Edits to a nanobody against ARAD1C33550p

The target, ARAD1C33550p: MSTKDKVEQYIKEHKVFIASKSYCPFCKRAKDLLRSLDVEFFAIELDQIPDGAEIQDILEEITKQRTVPNIFINGVHVGGCDDLFKAHDSGKLKELLGQ

The starting nanobody: QVQLQESGGGLVQAGGSLRLSCAASGGTSSLAAMAWFRQAPGKAREFAAGIALKGGLTDYEDSVKGRFTISRDNAKNTMYLQMNSLKPEDTAVYYCAAPKFLNLKGLYEEKGYDYWGKGTQVTVSS

The site centers on a target strand, Val76 to Val78, and the loop at Asn74 and Gly75 that leads into it. The nanobody's CDR3 pairs its backbone with target His77, while CDR1 meets the loop. Helices flank this center: CDR2 reaches target Lys12 on one and Lys92, Glu95 and Leu96 on another, and CDR3 extends to target Asp83.

All structures and binding effects here are computed predictions, with no experimental measurement behind them. Numbering runs sequentially along each chain and follows no antibody scheme. Every edit is to the nanobody, and each design is compared with the parent sequence, the best one up to that point.

Design 1. The CDR2 edits p.Lys54Phe and p.Leu57Arg are together predicted to weaken binding greatly. In the parent sequence, Lys54 hydrogen-bonds to the backbone of target Lys12, and Leu57 rests against target Lys92, Glu95 and Leu96. The edited nanobody cannot be placed reliably. Phenylalanine cannot donate that bond, and arginine would bring positive charge near a target lysine, so either edit could be responsible.

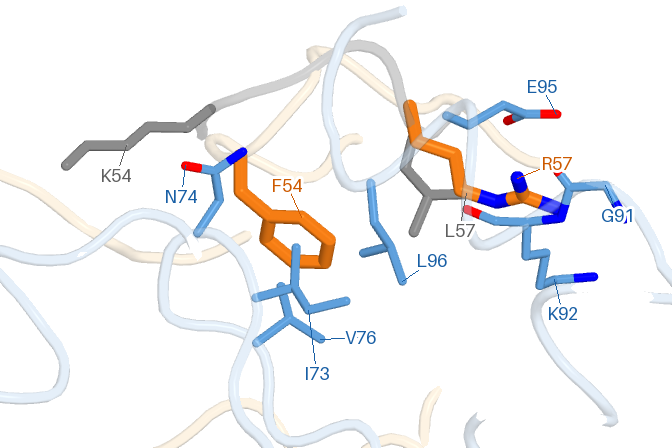
Edits p.Lys54Phe and p.Leu57Arg are overlaid on the parent pose, with old side chains gray, new ones orange and target residues, including Asn74, Lys92 and Glu95, blue. In every panel, a dashed line is a polar contact in that particular model; only those that persist from model to model count as bonds in the text.

Design 2. With p.Lys54Ser in CDR2, predicted binding is reduced. Serine hydrogen-bonds to the backbone of target Asn74 in place of target Lys12, and binder Gly56 and Leu57 lose their backbone bonds to target Glu95. A long side chain reaching the helix may help seat the whole of CDR2.

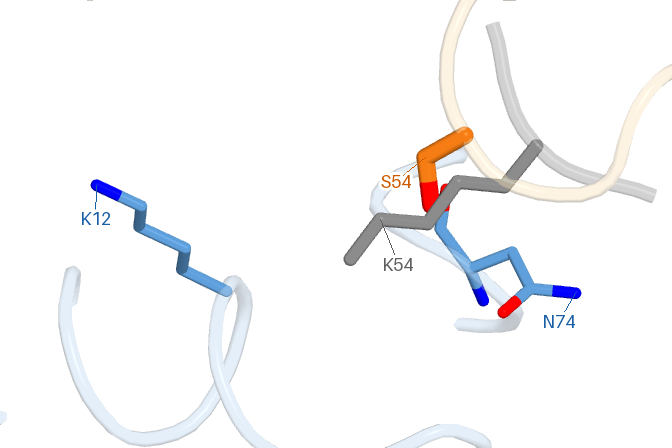
Edit p.Lys54Ser is shown with target Lys12 and Asn74.

Design 3. The CDR3 edit p.Leu104Asp is computed to be highly unfavorable. Leucine lies against target Val78 and Lys92 while its backbone bonds to target His77; with aspartate, no dependable pose emerges. The likely cost is stripping water from a carboxylate to put it on a largely nonpolar surface.

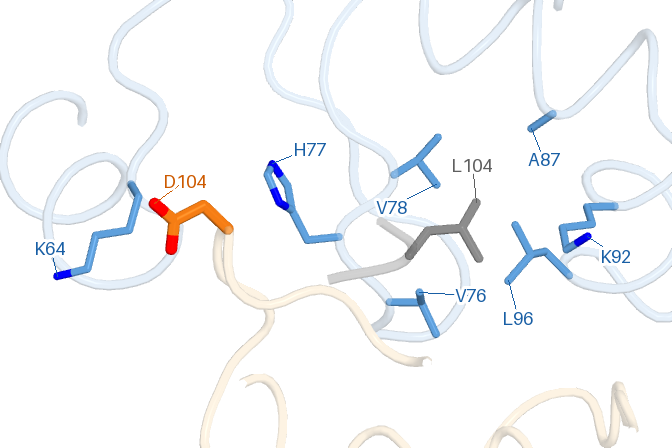
Edit p.Leu104Asp is overlaid on the parent pose near target His77, Val78 and Lys92.

Design 4. The design carrying p.Gly56Val in CDR2 ranks far lower. Glycine makes a backbone hydrogen bond with target Glu95, whereas valine finds no stable contact. The nanobody shifts, pulling Ala32 off target Gly75 and Lys54 off target Lys12 and Asn74. A beta-branched residue probably fits this turn poorly.

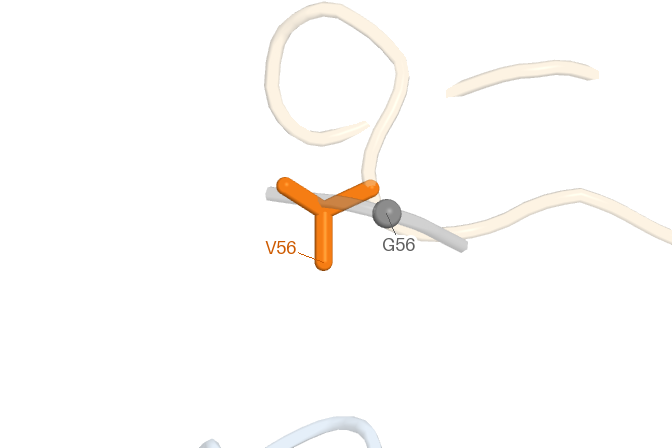
Edit p.Gly56Val is shown with the parent nanobody overlaid on the new pose.

Design 5. Combining p.Leu57Pro in CDR2 with p.Leu102Phe in CDR3 has a strongly negative predicted effect. The two leucines make backbone hydrogen bonds, to target Glu95 and His77 respectively, and the edited complex has no trustworthy model. Proline removes an amide hydrogen and constrains the loop, while phenylalanine adds bulk beside target Val76. This design cannot separate their effects.

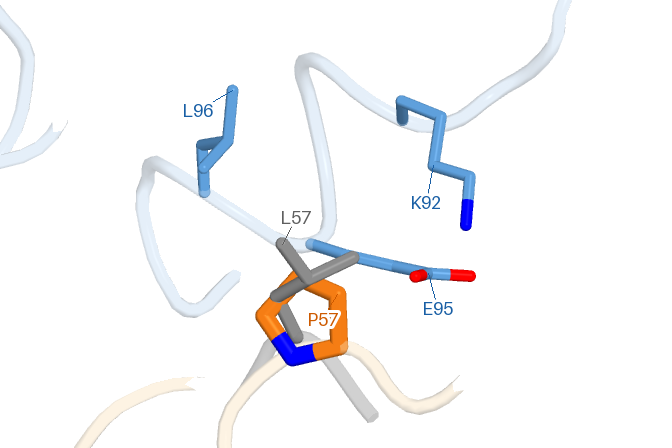
Edit p.Leu57Pro is shown with target Lys92, Glu95 and Leu96.

Design 6. In CDR2, p.Gly55Ala is predicted to weaken binding. Glycine skims target Asn74 and the stretch from Glu95 to Gly98, while alanine grazes only Asn74 and Leu96. Binder Gly56 and Leu57 lose their backbone bonds to target Glu95, suggesting that even a methyl group disturbs this close approach.

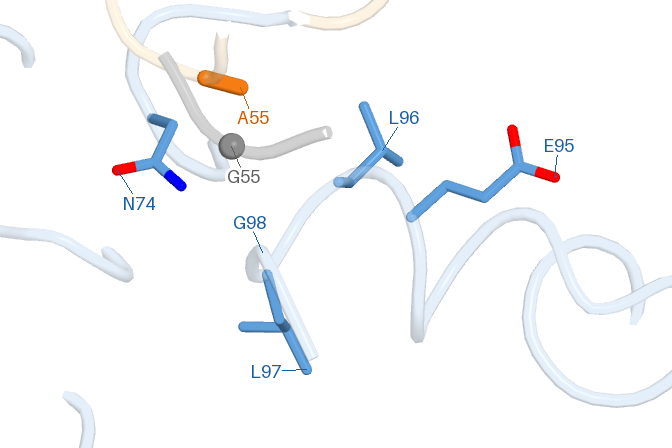
Edit p.Gly55Ala appears beside target Asn74 and Glu95 through Gly98.

Design 7. In CDR1, p.Ala32Ser is predicted to strengthen binding. Serine keeps alanine's contact with target Gly75 and adds a hydrogen bond to its backbone. The hydroxyl seems to satisfy a polar group at little cost in space. This design becomes the parent sequence.

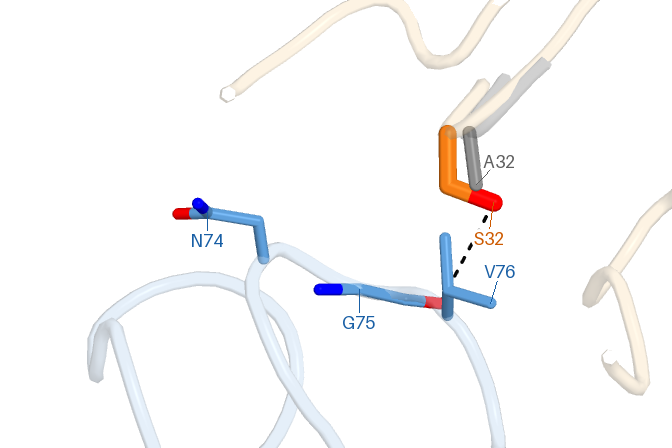
Edit p.Ala32Ser is shown with target Asn74, Gly75 and Val76.

Design 8. With p.Ser29Gly in CDR1 and p.Leu102Tyr in CDR3, predicted binding is sharply reduced. Position 29 still brushes target Lys12, and tyrosine retains leucine's contacts with target Val76 and His77. Binder Leu104 loses contact with target Val76, possibly through crowding by the ring, but the contacts hardly explain so large a drop or assign it to one edit.

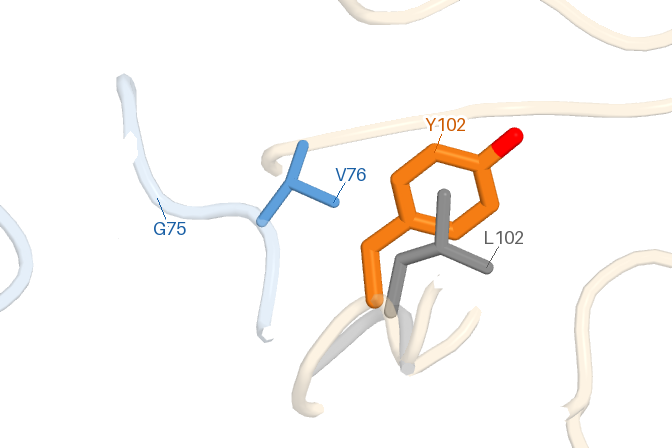
Edit p.Leu102Tyr appears beside target Gly75 and Val76.

Design 9. The pair p.Lys54Arg in CDR2 and p.Asn103Ser in CDR3 is computed to be favorable. Arginine preserves the bond to the target Lys12 backbone and adds one to target Asn74, as its several donors allow. Serine, like asparagine, touches and hydrogen-bonds to target His77. The extra bond is a plausible source of the gain, though neither edit is tested alone. Both are carried forward.

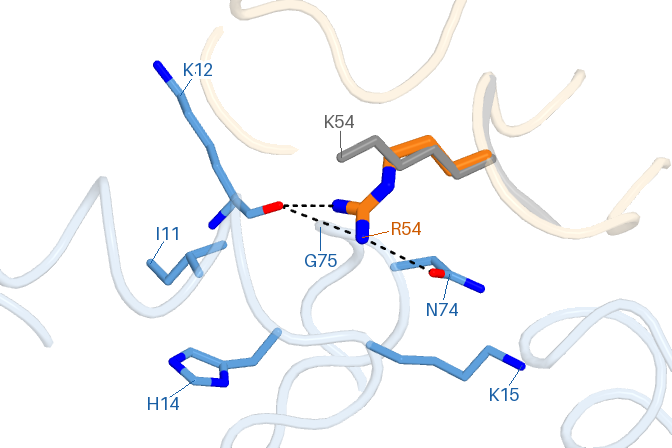
Edit p.Lys54Arg is shown among target residues including Lys12, Lys15 and Asn74.

Design 10. After p.Gly56Asn in CDR2, predicted binding is essentially unchanged. Asparagine keeps the backbone bond with target Glu95, leans on target Glu95 and Gly98, and bonds to the latter's backbone. It adopts glycine-like conformations more readily than valine does, which may explain the tolerance. The parent sequence keeps glycine.

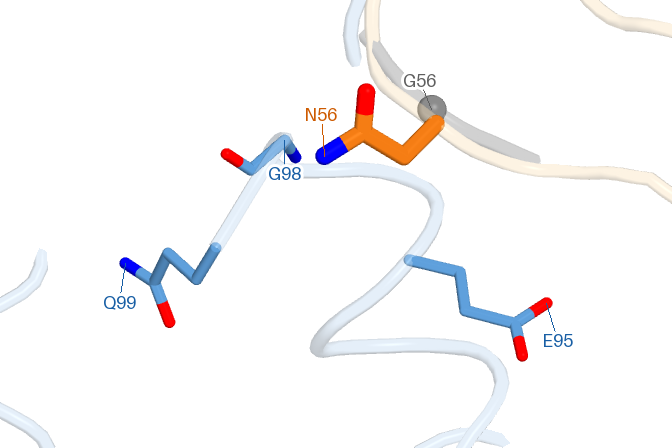
Edit p.Gly56Asn is shown with target Glu95, Gly98 and Gln99.

Design 11. With the CDR2 edits p.Gly55Tyr and p.Leu57Lys, the design ranks much lower. In a shifted pose, tyrosine meets target Val76, and lysine forms a salt bridge with target Glu95 but sits near the like charge of target Lys92. Binder Asp59 loses its salt bridge to that residue, and binder Gly56 its backbone bond to target Glu95. The new contacts apparently fail to repay the disruption.

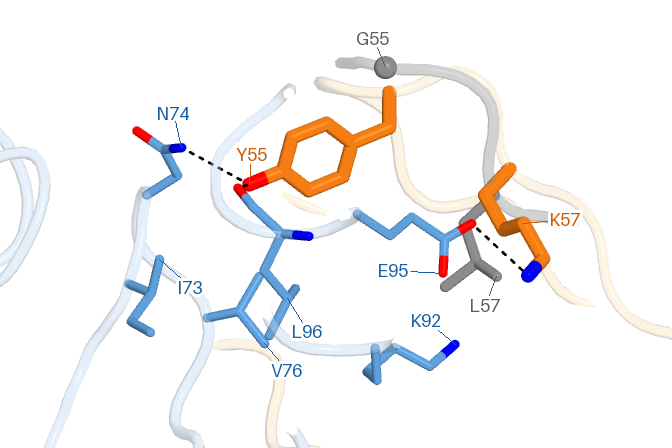
Edits p.Gly55Tyr and p.Leu57Lys appear near target Val76, Lys92 and Glu95, with the parent nanobody overlaid on the new pose.

Design 12. For p.Arg54Val in CDR2 with p.Ser103Tyr in CDR3, the predicted effect is strongly negative. Valine still touches target Asn74, and tyrosine target His77, but the hydrogen bonds from both positions vanish. CDR2 also loses its backbone bonds to target Glu95. That echoes the shortening of residue 54 in design 2, although tyrosine may contribute too.

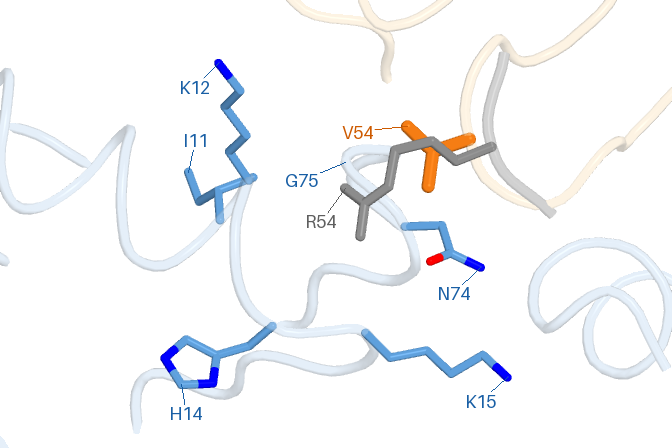
Edit p.Arg54Val is shown among target residues including Lys12, Lys15 and Asn74.

Design 13. With p.Phe101Ile in CDR3, predicted binding is improved. Phenylalanine lies against target Glu8, Ile11 and Ile62, whereas isoleucine only grazes target Ile11, Phe72, Gly75 and His77. These lighter contacts do not explain the gain; perhaps the smaller side chain lets the loop settle with less strain. The edit joins the parent sequence.

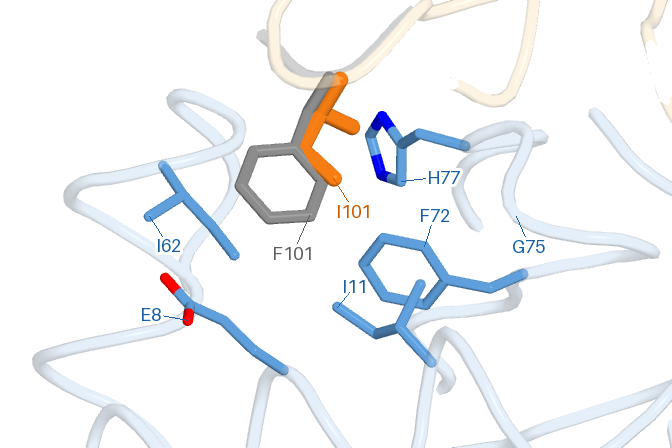
Edit p.Phe101Ile is shown with target Glu8, Ile11, Ile62, Phe72, Gly75 and His77.

Design 14. The CDR3 edit p.Leu104Trp is predicted to weaken binding severely. Tryptophan keeps the backbone bond to target His77 and the contact with target Val78, but trades target Val76 for Ala87 and Lys92. Binder Ser103 comes away from target His77, and binder Leu57 from target Lys92. The indole seems to make room at its neighbors' expense.

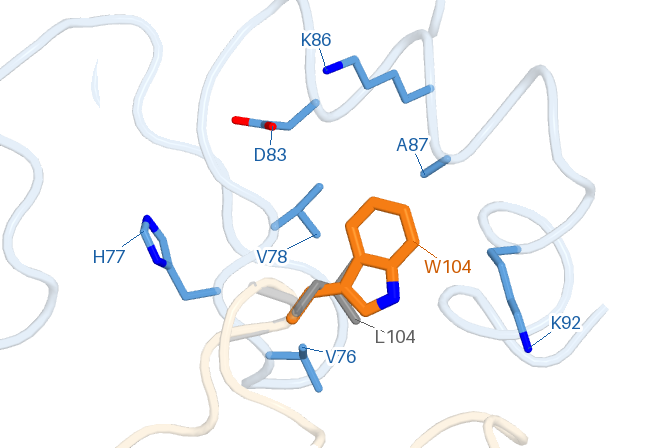
Edit p.Leu104Trp appears among target residues including Val76, Val78, Ala87 and Lys92.

Design 15. On its own, p.Leu102Phe in CDR3 is computed to be very unfavorable. Contact with target Val76 and the backbone bond to target His77 both persist, so the contacts offer no explanation. All three designs with an aromatic residue here fare badly, which suggests that leucine's shape suits this spot better than a rigid ring.

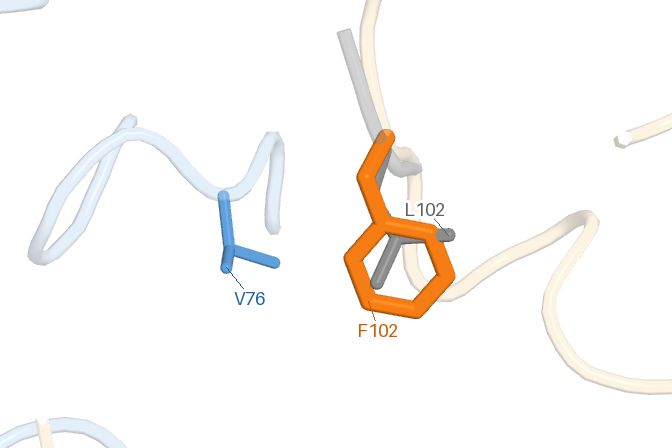
Edit p.Leu102Phe is shown beside target Val76.

Design 16. Together, p.Ser32Thr in CDR1 and p.Leu104Pro in CDR3 greatly reduce predicted binding. No reliable pose is found. Proline lacks an amide hydrogen and may break the backbone pairing with target His77, besides giving up leucine's reach to target Val76 and Val78. Threonine's extra methyl could also crowd target Gly75.

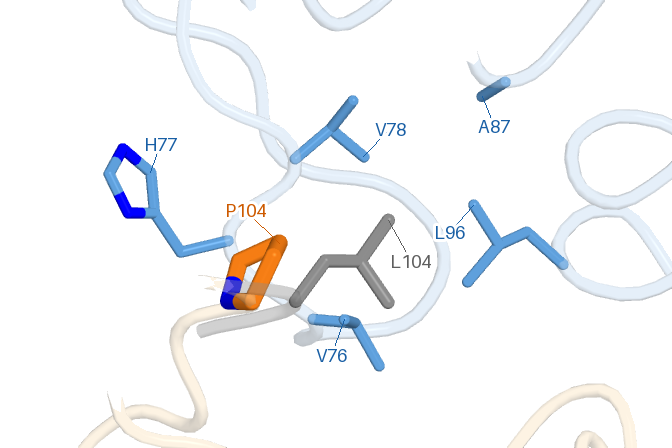
Edit p.Leu104Pro is shown with target residues including Val76, His77 and Val78.

Design 17. The CDR2 edit p.Gly56Asn, now on a parent sequence containing Ile101, has a roughly neutral predicted effect. Asparagine again keeps the bond to target Glu95 and adds one to the target Gly98 backbone, while binder Leu102 loses contact with target Val76. A bond so near the chain's end may be worth little. Glycine stays.

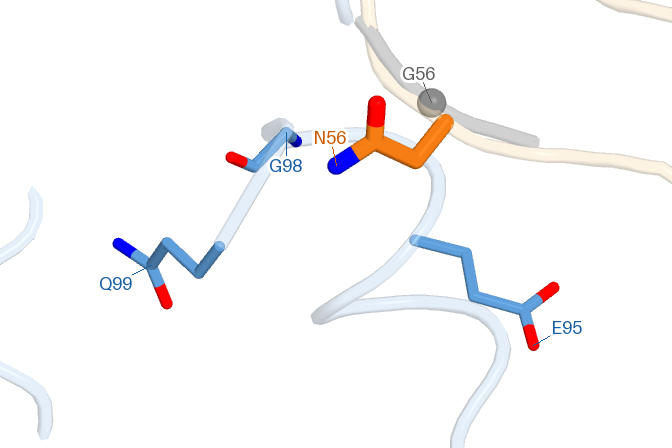
Edit p.Gly56Asn appears beside target Glu95, Gly98 and Gln99.

Design 18. The design with p.Lys105Tyr in CDR3 ranks lower. The salt bridge to target Asp83 gives way to hydrogen bonds with the backbone of target Asp83 and Ala87, and contact with target Asp83 and Lys86. Binder Leu104 gains target Leu96, but Ser103 loses target His77 and Leu57 loses target Lys92. The charge pair and undisturbed neighbors appear to be worth more than the ring's contacts.

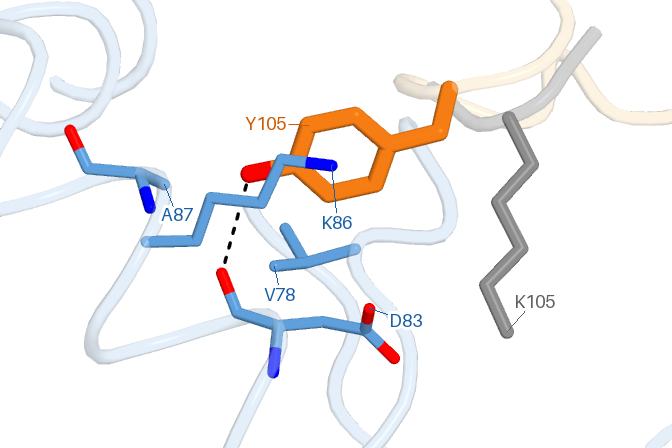
Edit p.Lys105Tyr is shown with target Val78, Asp83, Lys86 and Ala87.

The best overall is design 13, carrying p.Ala32Ser, p.Lys54Arg, p.Phe101Ile and p.Asn103Ser. It ranks far higher than the starting nanobody, and its interface is modelled with confidence.

Its sequence: QVQLQESGGGLVQAGGSLRLSCAASGGTSSLSAMAWFRQAPGKAREFAAGIALRGGLTDYEDSVKGRFTISRDNAKNTMYLQMNSLKPEDTAVYYCAAPKILSLKGLYEEKGYDYWGKGTQVTVSS

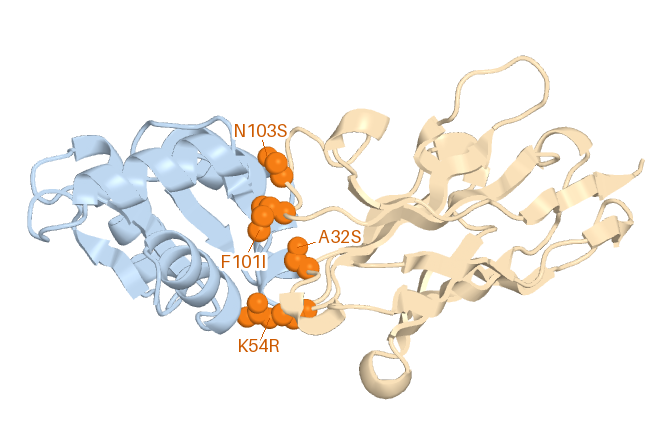
The final complex is shown with the target pale blue, the nanobody pale orange and the side chains that differ from the start as orange spheres.

Against this target, the predictions favor backbone pairing supported by modestly sized side chains. In CDR3, Leu102 and Leu104 bond to the backbone of target His77 and cover the valines on either side. Between them, a small polar residue at 103 hydrogen-bonds to that histidine. Isoleucine is preferred to phenylalanine at binder position 101, and Lys105 supplies a positive charge for target Asp83.

In CDR1 and CDR2, they favor a small hydroxyl at 32 for target Gly75, a long hydrogen-bond donor at 54 for the target Lys12 backbone, glycine at 55, and glycine or asparagine at 56. Binder Leu57 covers the helix around target Glu95, while binder Asp59 and CDR3's Tyr108, neither of them edited, engage target Lys92.

The predictions disfavor aromatic rings at binder positions 102, 104 and 105, aspartate at 104, a short side chain at 54, added bulk at 55 and valine at 56. Proline at 57 or 104 and positive charge at 57 also look risky, though they appear only in paired edits. Added contacts tend not to help predicted binding when they loosen the existing bonds to target His77 or Glu95.